Scientist: The target is a bacterial response regulatory domain-containing protein: MNMASVLIADDDSGFLVSLSIALRREGYEVWAAENSEEALNLLDAHSFDFMMIDIRLGPLLGVELAEWALLRKPQLPVIFMSAYPYGELEGRMRRVTPLPVLEKPFDVGQVNTVMTNPVESRH

The starting nanobody, numbered sequentially rather than by an antibody scheme, is: QVQLQESGGGLVQAGGSLRLSCAASGTILNILLSGWYRQAPGKERELVAGINSDDSTYYADSVKGRFTISRDNAKNTVYLQMNSLKPEDTAVYYCAVVQRRGAGSVYNDRYWGQGTQVTVSS

Predicted complex (target, then binder):
């Protein structure tokens, strides 16, 4: 299979649209959710190769969404996205994923880099 | 490797209560999440309740307000208190835990128990 599928979860609708367009140009099959309830419903209905989650996502925190996603699909790699400081959540995020946080704004090439090296977890 | 043993299932009248237990043994280091699933005849296994290491909980809409998940870390045991049981709750209930596959891995493993039957008669 040449096309990886991604679920992106972010309550910023404009960013979600822009990121979806950019990822589709890179060859990803993109599914988008504007809140945690939508994201969990999509996870129940579809399989994905990885998930990108905004740290601030209602009604759950992004880290909580990631945890409930992993309970459903333990093999699912998770990448967090953030536009603001997240130091207080760093410990919880590192327990969920060793992958680096993508700080907004980020280039879609950074997604390719992270997905090429899925075991890299340092910073 | 983690082994899970469920207990507490059985036959109960509608409106009754049961308490399920799930004891974990083996190599238990960094359990991220524990949960209860159920599978009714002819249906897919569905997540019913979950609890993380910070005691945050998740419940399926069909059980909110009736079921309570909890844990006792000293005994490596997770519980599901099921109250106000309905015939629709009849299913095999499975315990699951999620643990990081290894240091630095992006992957986790989910371990299952053997299941315990809950039957709610009308």
């Amino acid at each position: 299979m040449n096309m990886a599928s991604v679920l992106i979860a972010d309550d910023d609708s404009g960013f979600l649209v822009s990121l979806s367009i950019a990822l589709r140009r890179e060859g990803y099959e993109v599914w988008a959710a504007e809140n945690s309830e939508e994201a969990l419903n999509l996870l129940d209905a579809h399989s994905f190769d990885f998930m990108m989650i905004d740290i601030r996502l209602g009604p759950l925190l992004g880290v909580e969404l990631a945890e409930w996603a992993l309970l459903r699909k333990p093999q699912l790699p998770v990448i967090f996205m953030s536009a603001y400081p997240y130091g207080e959540l760093e410990g919880r995020m590192r327990r969920v994923t060793p992958l680096p946080v993508l700080e907004k704004p980020f280039d879609v090439g950074q997604v390719n880099t992270v997905m090429t090296n899925p075991v890299e977890s340092r910073h | 490797q983690v082994q899970l043993q469920e207990s507490g299932g059985g036959l109960v009248q509608a409106g009754g209560s049961l308490r399920l237990s799930c004891a974990a043994s083996g190599t238990i280091l960094n359990i991220l999440l524990s949960g209860w699933y159920r599978q009714a005849p002819g249906k897919e296994r569905e997540l019913v309740a979950g609890i993380n290491s910070d005691d945050s909980t998740y419940y399926a809409d069909s059980v909110k307000g009736r079921f309570t998940i909890s844990r006792d870390n000293a005994k490596n045991t997770v519980y599901l208190q099921m109250n106000s049981l309905k015939p629709e709750d009849t299913a095999v209930y499975y315990c699951a835990v999620v643990q990081r596959r290894g240091a630095g891995s992006v992957y986790n493993d989910r371990y299952w128990g053997q299941g315990t039957q809950v039957t709610v008669s009308s």

Colleague: Every structure and outcome here comes from computation, not from measurement.

Scientist: The first design carries G50S and D54R in CDR2. Gly50 grazes target Trp68 and Leu71, while Asp54 forms salt bridges with target Arg92 and Arg95. Should we expect worse binding than at the start?

Colleague: Yes, far worse, with no reliable complex predicted. Arginine probably repels the arginines that aspartate attracts, though Ser50 may contribute. We keep the starting design.

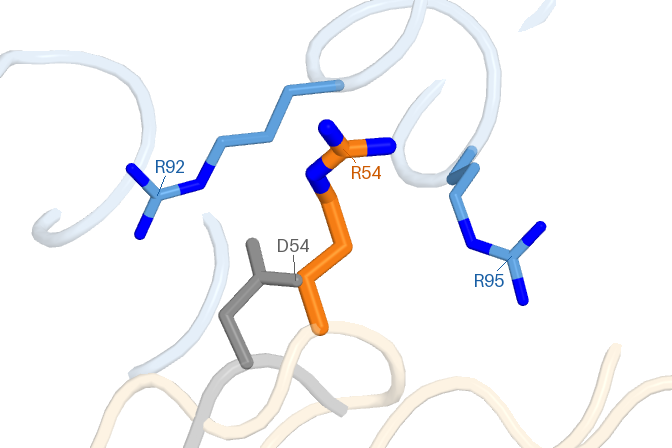
D54R is shown with target Arg92 and Arg95, the old side chain in gray, the new in orange and target residues in blue. Dashes in these pictures mark polar contacts in a single prediction; the discussion ignores those that don't recur across predictions.

Scientist: Next come L33E and Y107R. Leu33, in CDR1, rests against target Glu67, Trp68, Leu70 and Leu71, and Tyr107, in CDR3, against target Gln75. Does recognition improve?

Colleague: No, predicted recognition worsens sharply, and the binder's placement is uncertain. Glutamate may suit that largely hydrophobic patch poorly, especially beside target Glu67, but neither mutation appears alone.

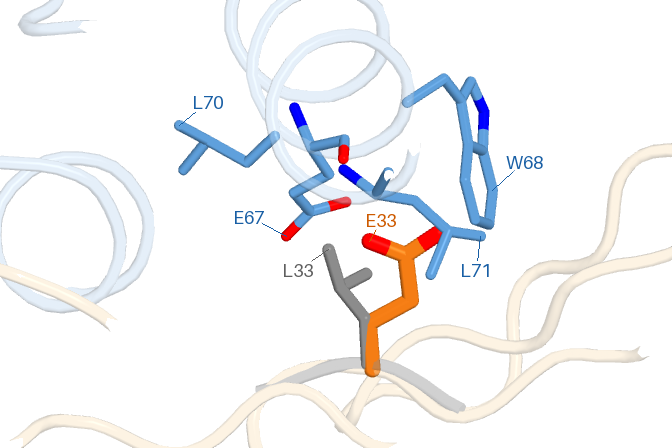
L33E is laid onto the earlier pose beside target Glu67, Trp68, Leu70 and Leu71.

Scientist: L33R changes the same leucine, and G104S replaces a CDR3 glycine that brushes target Pro98 and Val119. Is this a stronger or weaker candidate?

Colleague: Much weaker, the prediction suggests, with no dependable arrangement. Positive charge seems no substitute for leucine's nonpolar fit either, although losing glycine could also constrain CDR3.

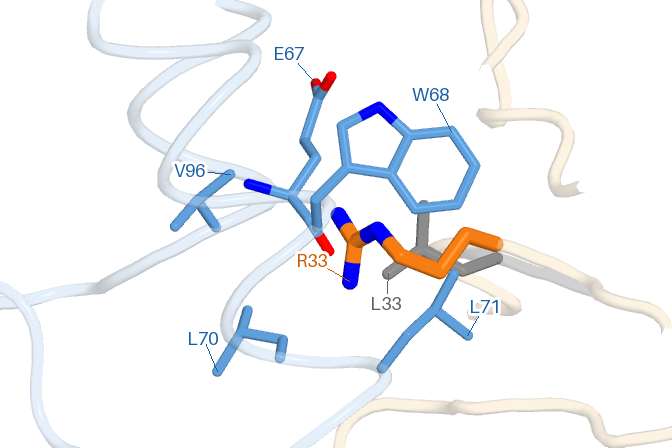
L33R appears with target Glu67, Trp68, Leu70, Leu71 and Val96.

Scientist: Take G35E and I51L. Gly35 in CDR1 lightly contacts target Leu71, as Ile51 in CDR2 does target Trp68. Do they weaken or strengthen the grip?

Colleague: They greatly weaken the modelled grip, leaving the contacts unresolved. Glutamate plausibly forces bulk and charge into a tight space by target Leu71, though I51L may share responsibility.

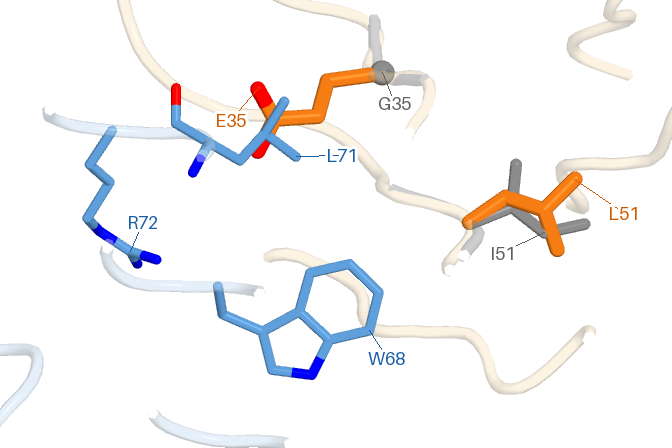
G35E and I51L are overlaid on the earlier pose with target Trp68, Leu71 and Arg72.

Scientist: In CDR3, Val98 lies against target Leu71 and Pro74, and Gly104 skims target Pro98 and Val119. Is binding preserved, improved or reduced after V98A and G104N?

Colleague: Predicted binding is greatly reduced, and no convincing complex emerges. Alanine may leave a hydrophobic gap, or asparagine may alter the loop.

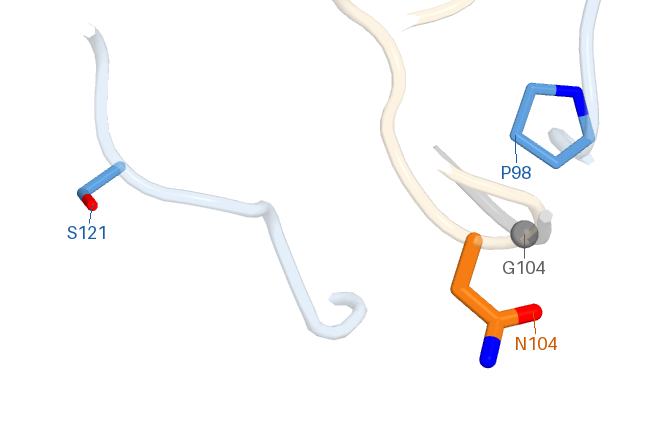
G104N is drawn with target Pro98 and Ser121.

Scientist: L33W and G104R replace the leucine on the target's Glu67 to Leu71 stretch and the glycine near its Pro98. Should this bind worse than the best design so far?

Colleague: Yes, it is predicted to bind far worse, without a settled orientation. Tryptophan is hydrophobic but perhaps too large, and the glycine's loss again clouds the explanation.

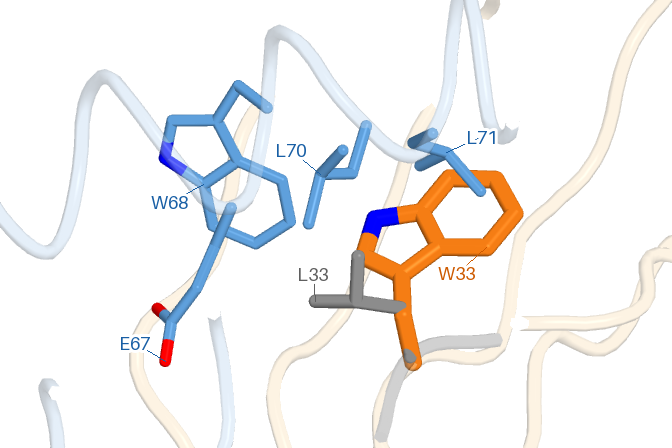
L33W is superimposed on the earlier pose with target Glu67, Trp68, Leu70 and Leu71.

Scientist: Now N108D and D109G, in CDR3. Asn108 sits against target Pro74 and hydrogen bonds through its backbone to Pro74 and Gln75; Asp109 only grazes both. Is recognition improved?

Colleague: No, predicted recognition is about the same, so the starting design stays. Binder Asp108 just brushes target Gln75, and Gly109 has no lasting contact. Binder Arg100, Arg101 and Val106 lose contacts with target Arg95, Gln75 and Pro98, respectively. Meanwhile, binder Asn52 meets target Trp68 and Ser56 hydrogen bonds to target Glu64, possibly compensating.

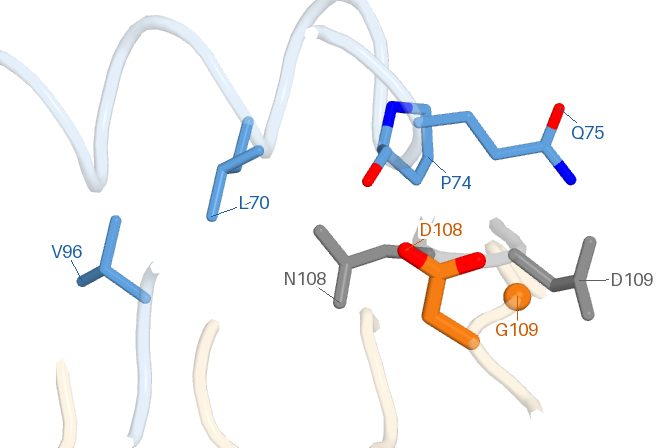
N108D and D109G appear with target Leu70, Pro74, Gln75 and Val96.

Scientist: In CDR2, Asn52 nestles against target Glu67 and hydrogen bonds to it, while Thr57 skims target Trp68. Would N52H with T57Y be a stronger or weaker candidate?

Colleague: Far weaker in the prediction, with no trustworthy placement. Histidine may not reproduce asparagine's hydrogen bond geometry, or either new ring may crowd the target helix.

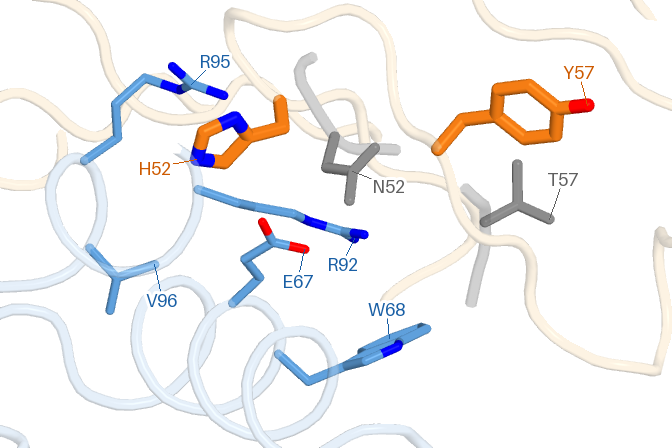
N52H and T57Y are shown with target Glu67, Trp68, Arg92, Arg95 and Val96.

Scientist: L33I and G50Y alter the leucine lying on target Trp68 and Leu71 and the glycine just reaching them. Does the grip weaken or strengthen?

Colleague: The computed grip weakens drastically, and the contacts are uncertain. Tyrosine may not fit where glycine does, or isoleucine's different branching may disturb the packing.

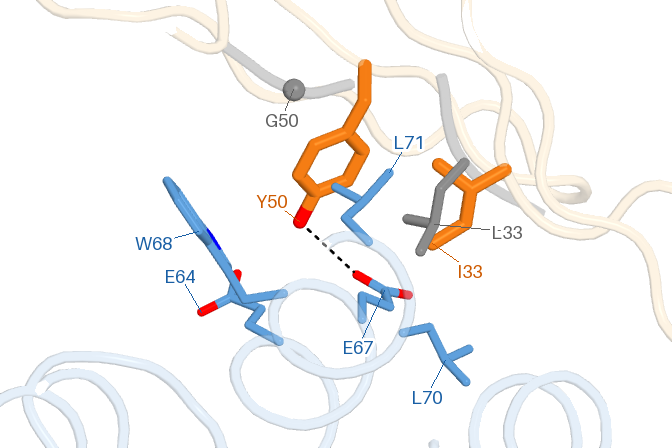
L33I and G50Y are drawn with target Glu64, Glu67, Trp68, Leu70 and Leu71.

Scientist: G50D changes that glycine again, alongside S105P in CDR3, where serine brushes target Pro98. Is binding preserved, improved or reduced?

Colleague: Sharply reduced, by prediction, with no credible complex. Serine, tyrosine and aspartate at binder position 50 all accompany large losses, suggesting little room there, but each has a companion mutation. Here proline could also distort CDR3.

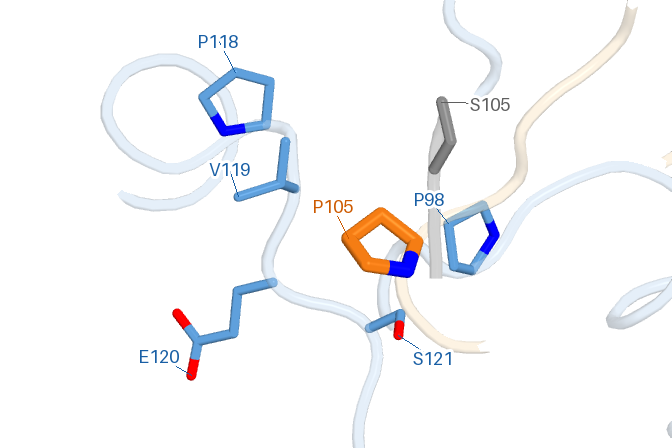
S105P is laid onto the earlier pose with target Pro98, Pro118, Val119, Glu120 and Ser121.

Scientist: Consider N30G and S56R. Asn30 in CDR1 has no consistent target contact, and Ser56 in CDR2 grazes target Glu64, Trp68 and Arg92. Should we expect worse binding?

Colleague: No, predicted binding is far better, making this the best design so far. Binder Arg56 lies against target Glu64 and forms a salt bridge with it, and binder Asn52 gains contact with target Trp68. Binder Leu33 and Val98 lose their packing against target Trp68 and Leu71, respectively, and Ser53 its hydrogen bond to target Arg95. A long, positive side chain reaching an acidic one likely explains the gain, though Gly30 may help.

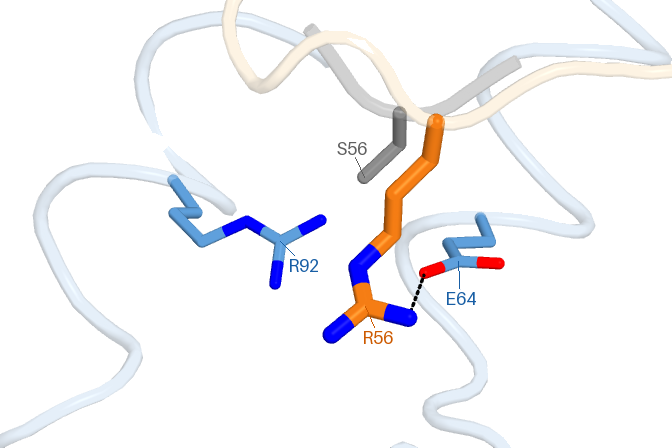
S56R appears with target Glu64 and Arg92.

Scientist: On that background come L32Q and I51F. Leu32 in CDR1 leans on target Arg95, and Ile51 skims target Trp68. Do they improve recognition?

Colleague: No, modelled recognition is essentially unaffected, so neither is kept. Binder Gln32 has no stable contact, and Phe51 still only skims. Binder Ile31 and Ser53 now engage target Arg95, perhaps compensating, while Arg100 loses its hydrogen bond to that residue's backbone. Binder Asp54 also approaches the similarly charged target Glu67.

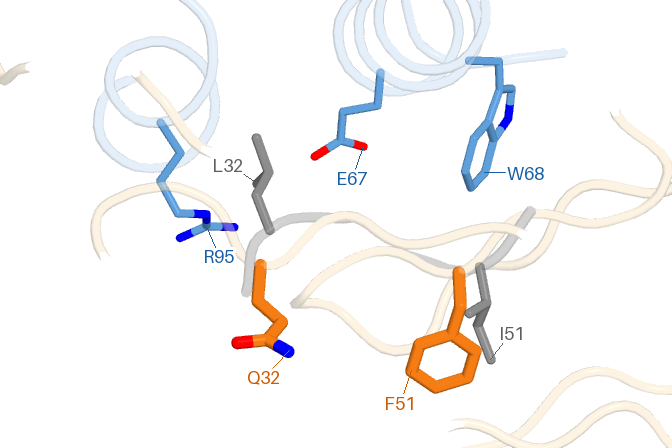
L32Q and I51F are shown with target Glu67, Trp68 and Arg95.

Scientist: In the best design so far, neither Leu29 in CDR1 nor Ser105 consistently touches the target. Would L29S with S105R make a stronger or weaker candidate?

Colleague: Stronger, the prediction suggests, and both carry forward. Binder Ser29 stays out of steady contact, while Arg105 rests against target Glu120. Binder Val98 gains packing with target Leu71 and Pro74, and Arg100 loses hydrogen bonds to the backbone of target Arg94 and Arg95. Charge attraction or better-seated loops could explain the gain.

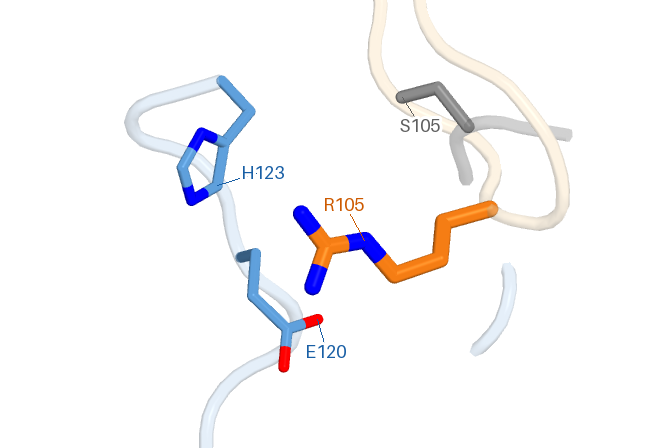
S105R is drawn with target Glu120 and His123.

Scientist: R105S reverses that arginine on target Glu120, and A103P replaces a CDR3 alanine without lasting contact. Does the pair weaken or strengthen the grip?

Colleague: Neither; the predicted grip is essentially unchanged, and we keep the previous design. Binder Ser105 brushes target Pro98, and Pro103 finds no steady partner. Binder Arg100 and Asn108 gain hydrogen bonds to the backbone of target Arg95 and Pro74, respectively, while Asp109 loses its bond to target Gln75. Arg105 therefore seems dispensable, unless proline offsets its loss.

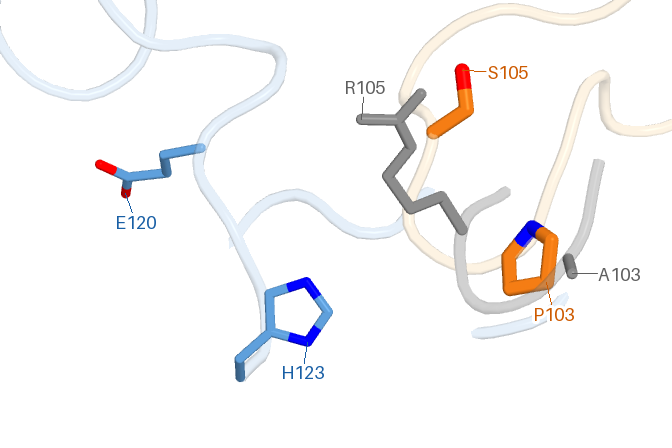
R105S and A103P appear with target Glu120 and His123.

Scientist: Binder Leu32 rests on target Arg95, and Leu33 now on target Glu67 and Leu71. Is binding preserved, improved or reduced following L32F and L33Q?

Colleague: Expected binding is heavily reduced, with no reliable placement. Every Leu33 replacement accompanies a large loss, suggesting that both its shape and its nonpolar character matter, although Phe32 could contribute here.

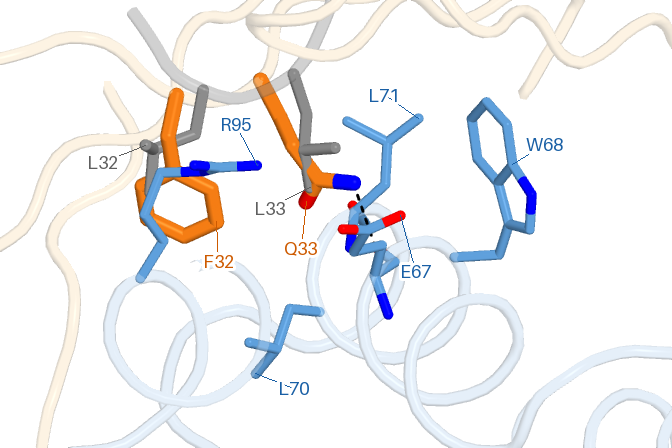
L33Q and L32F are shown with target Glu67, Trp68, Leu70, Leu71 and Arg95.

Scientist: Take Y58K and Y107V. Tyr58 in CDR2 lies against target Leu40 and Trp68 and hydrogen bonds to target Arg72; Tyr107 now lacks steady contact. Should this bind worse than the best design so far?

Colleague: Yes, far worse in the prediction. Binder Lys58 still contacts target Leu40 and Trp68, but the hydrogen bond disappears. Binder Asn52 loses its packing with target Trp68, while Leu33 gains target Leu70. Trading an aromatic ring for positive charge near target Arg72 probably hurts, though Val107 may matter too.

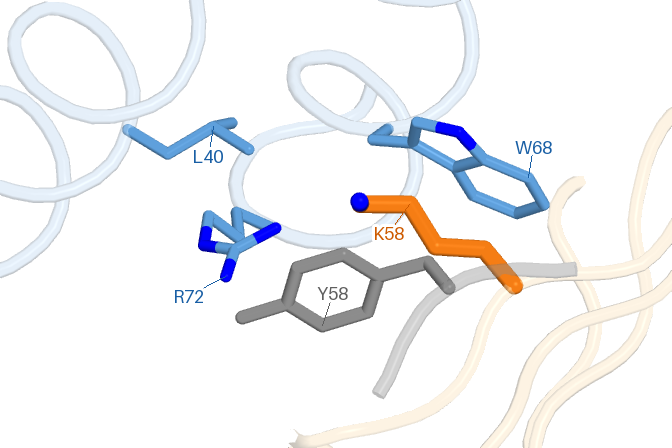
Y58K is drawn with target Leu40, Trp68 and Arg72.

Scientist: Which design is best overall?

Colleague: The one carrying L29S, N30G, S56R and S105R, which has a confidently modelled interface and is predicted to bind far better than the start: QVQLQESGGGLVQAGGSLRLSCAASGTISGILLSGWYRQAPGKERELVAGINSDDRTYYADSVKGRFTISRDNAKNTVYLQMNSLKPEDTAVYYCAVVQRRGAGRVYNDRYWGQGTQVTVSS

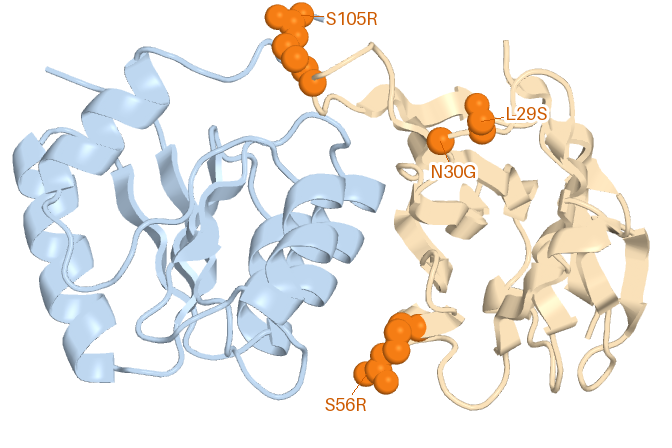
The whole final complex shows the target in pale blue and the binder in pale orange, with side chains that differ from the start as orange spheres.

Scientist: What does this target want from a binder?

Colleague: The predictions favor snug hydrophobic packing around target Leu71, supplied by binder Leu33, Val98 and framework Leu47, with binder Tyr37 and Arg110 hydrogen bonding to the target backbone there. In CDR2 they favor aromatic Tyr58 by target Trp68 and Arg72, compact, polar Asn52 at target Glu67, and complementary charges: Asp54 facing target Arg92 and Arg95, and Arg56 facing target Glu64. Binder positions 105, 108 and 109 look more tolerant.

Because the mutations come in pairs, individual preferences remain inferences. Still, the predictions argue against replacing binder Leu33, shrinking Val98, enlarging Gly35 or Gly50, or putting positive charge opposite the target's arginines.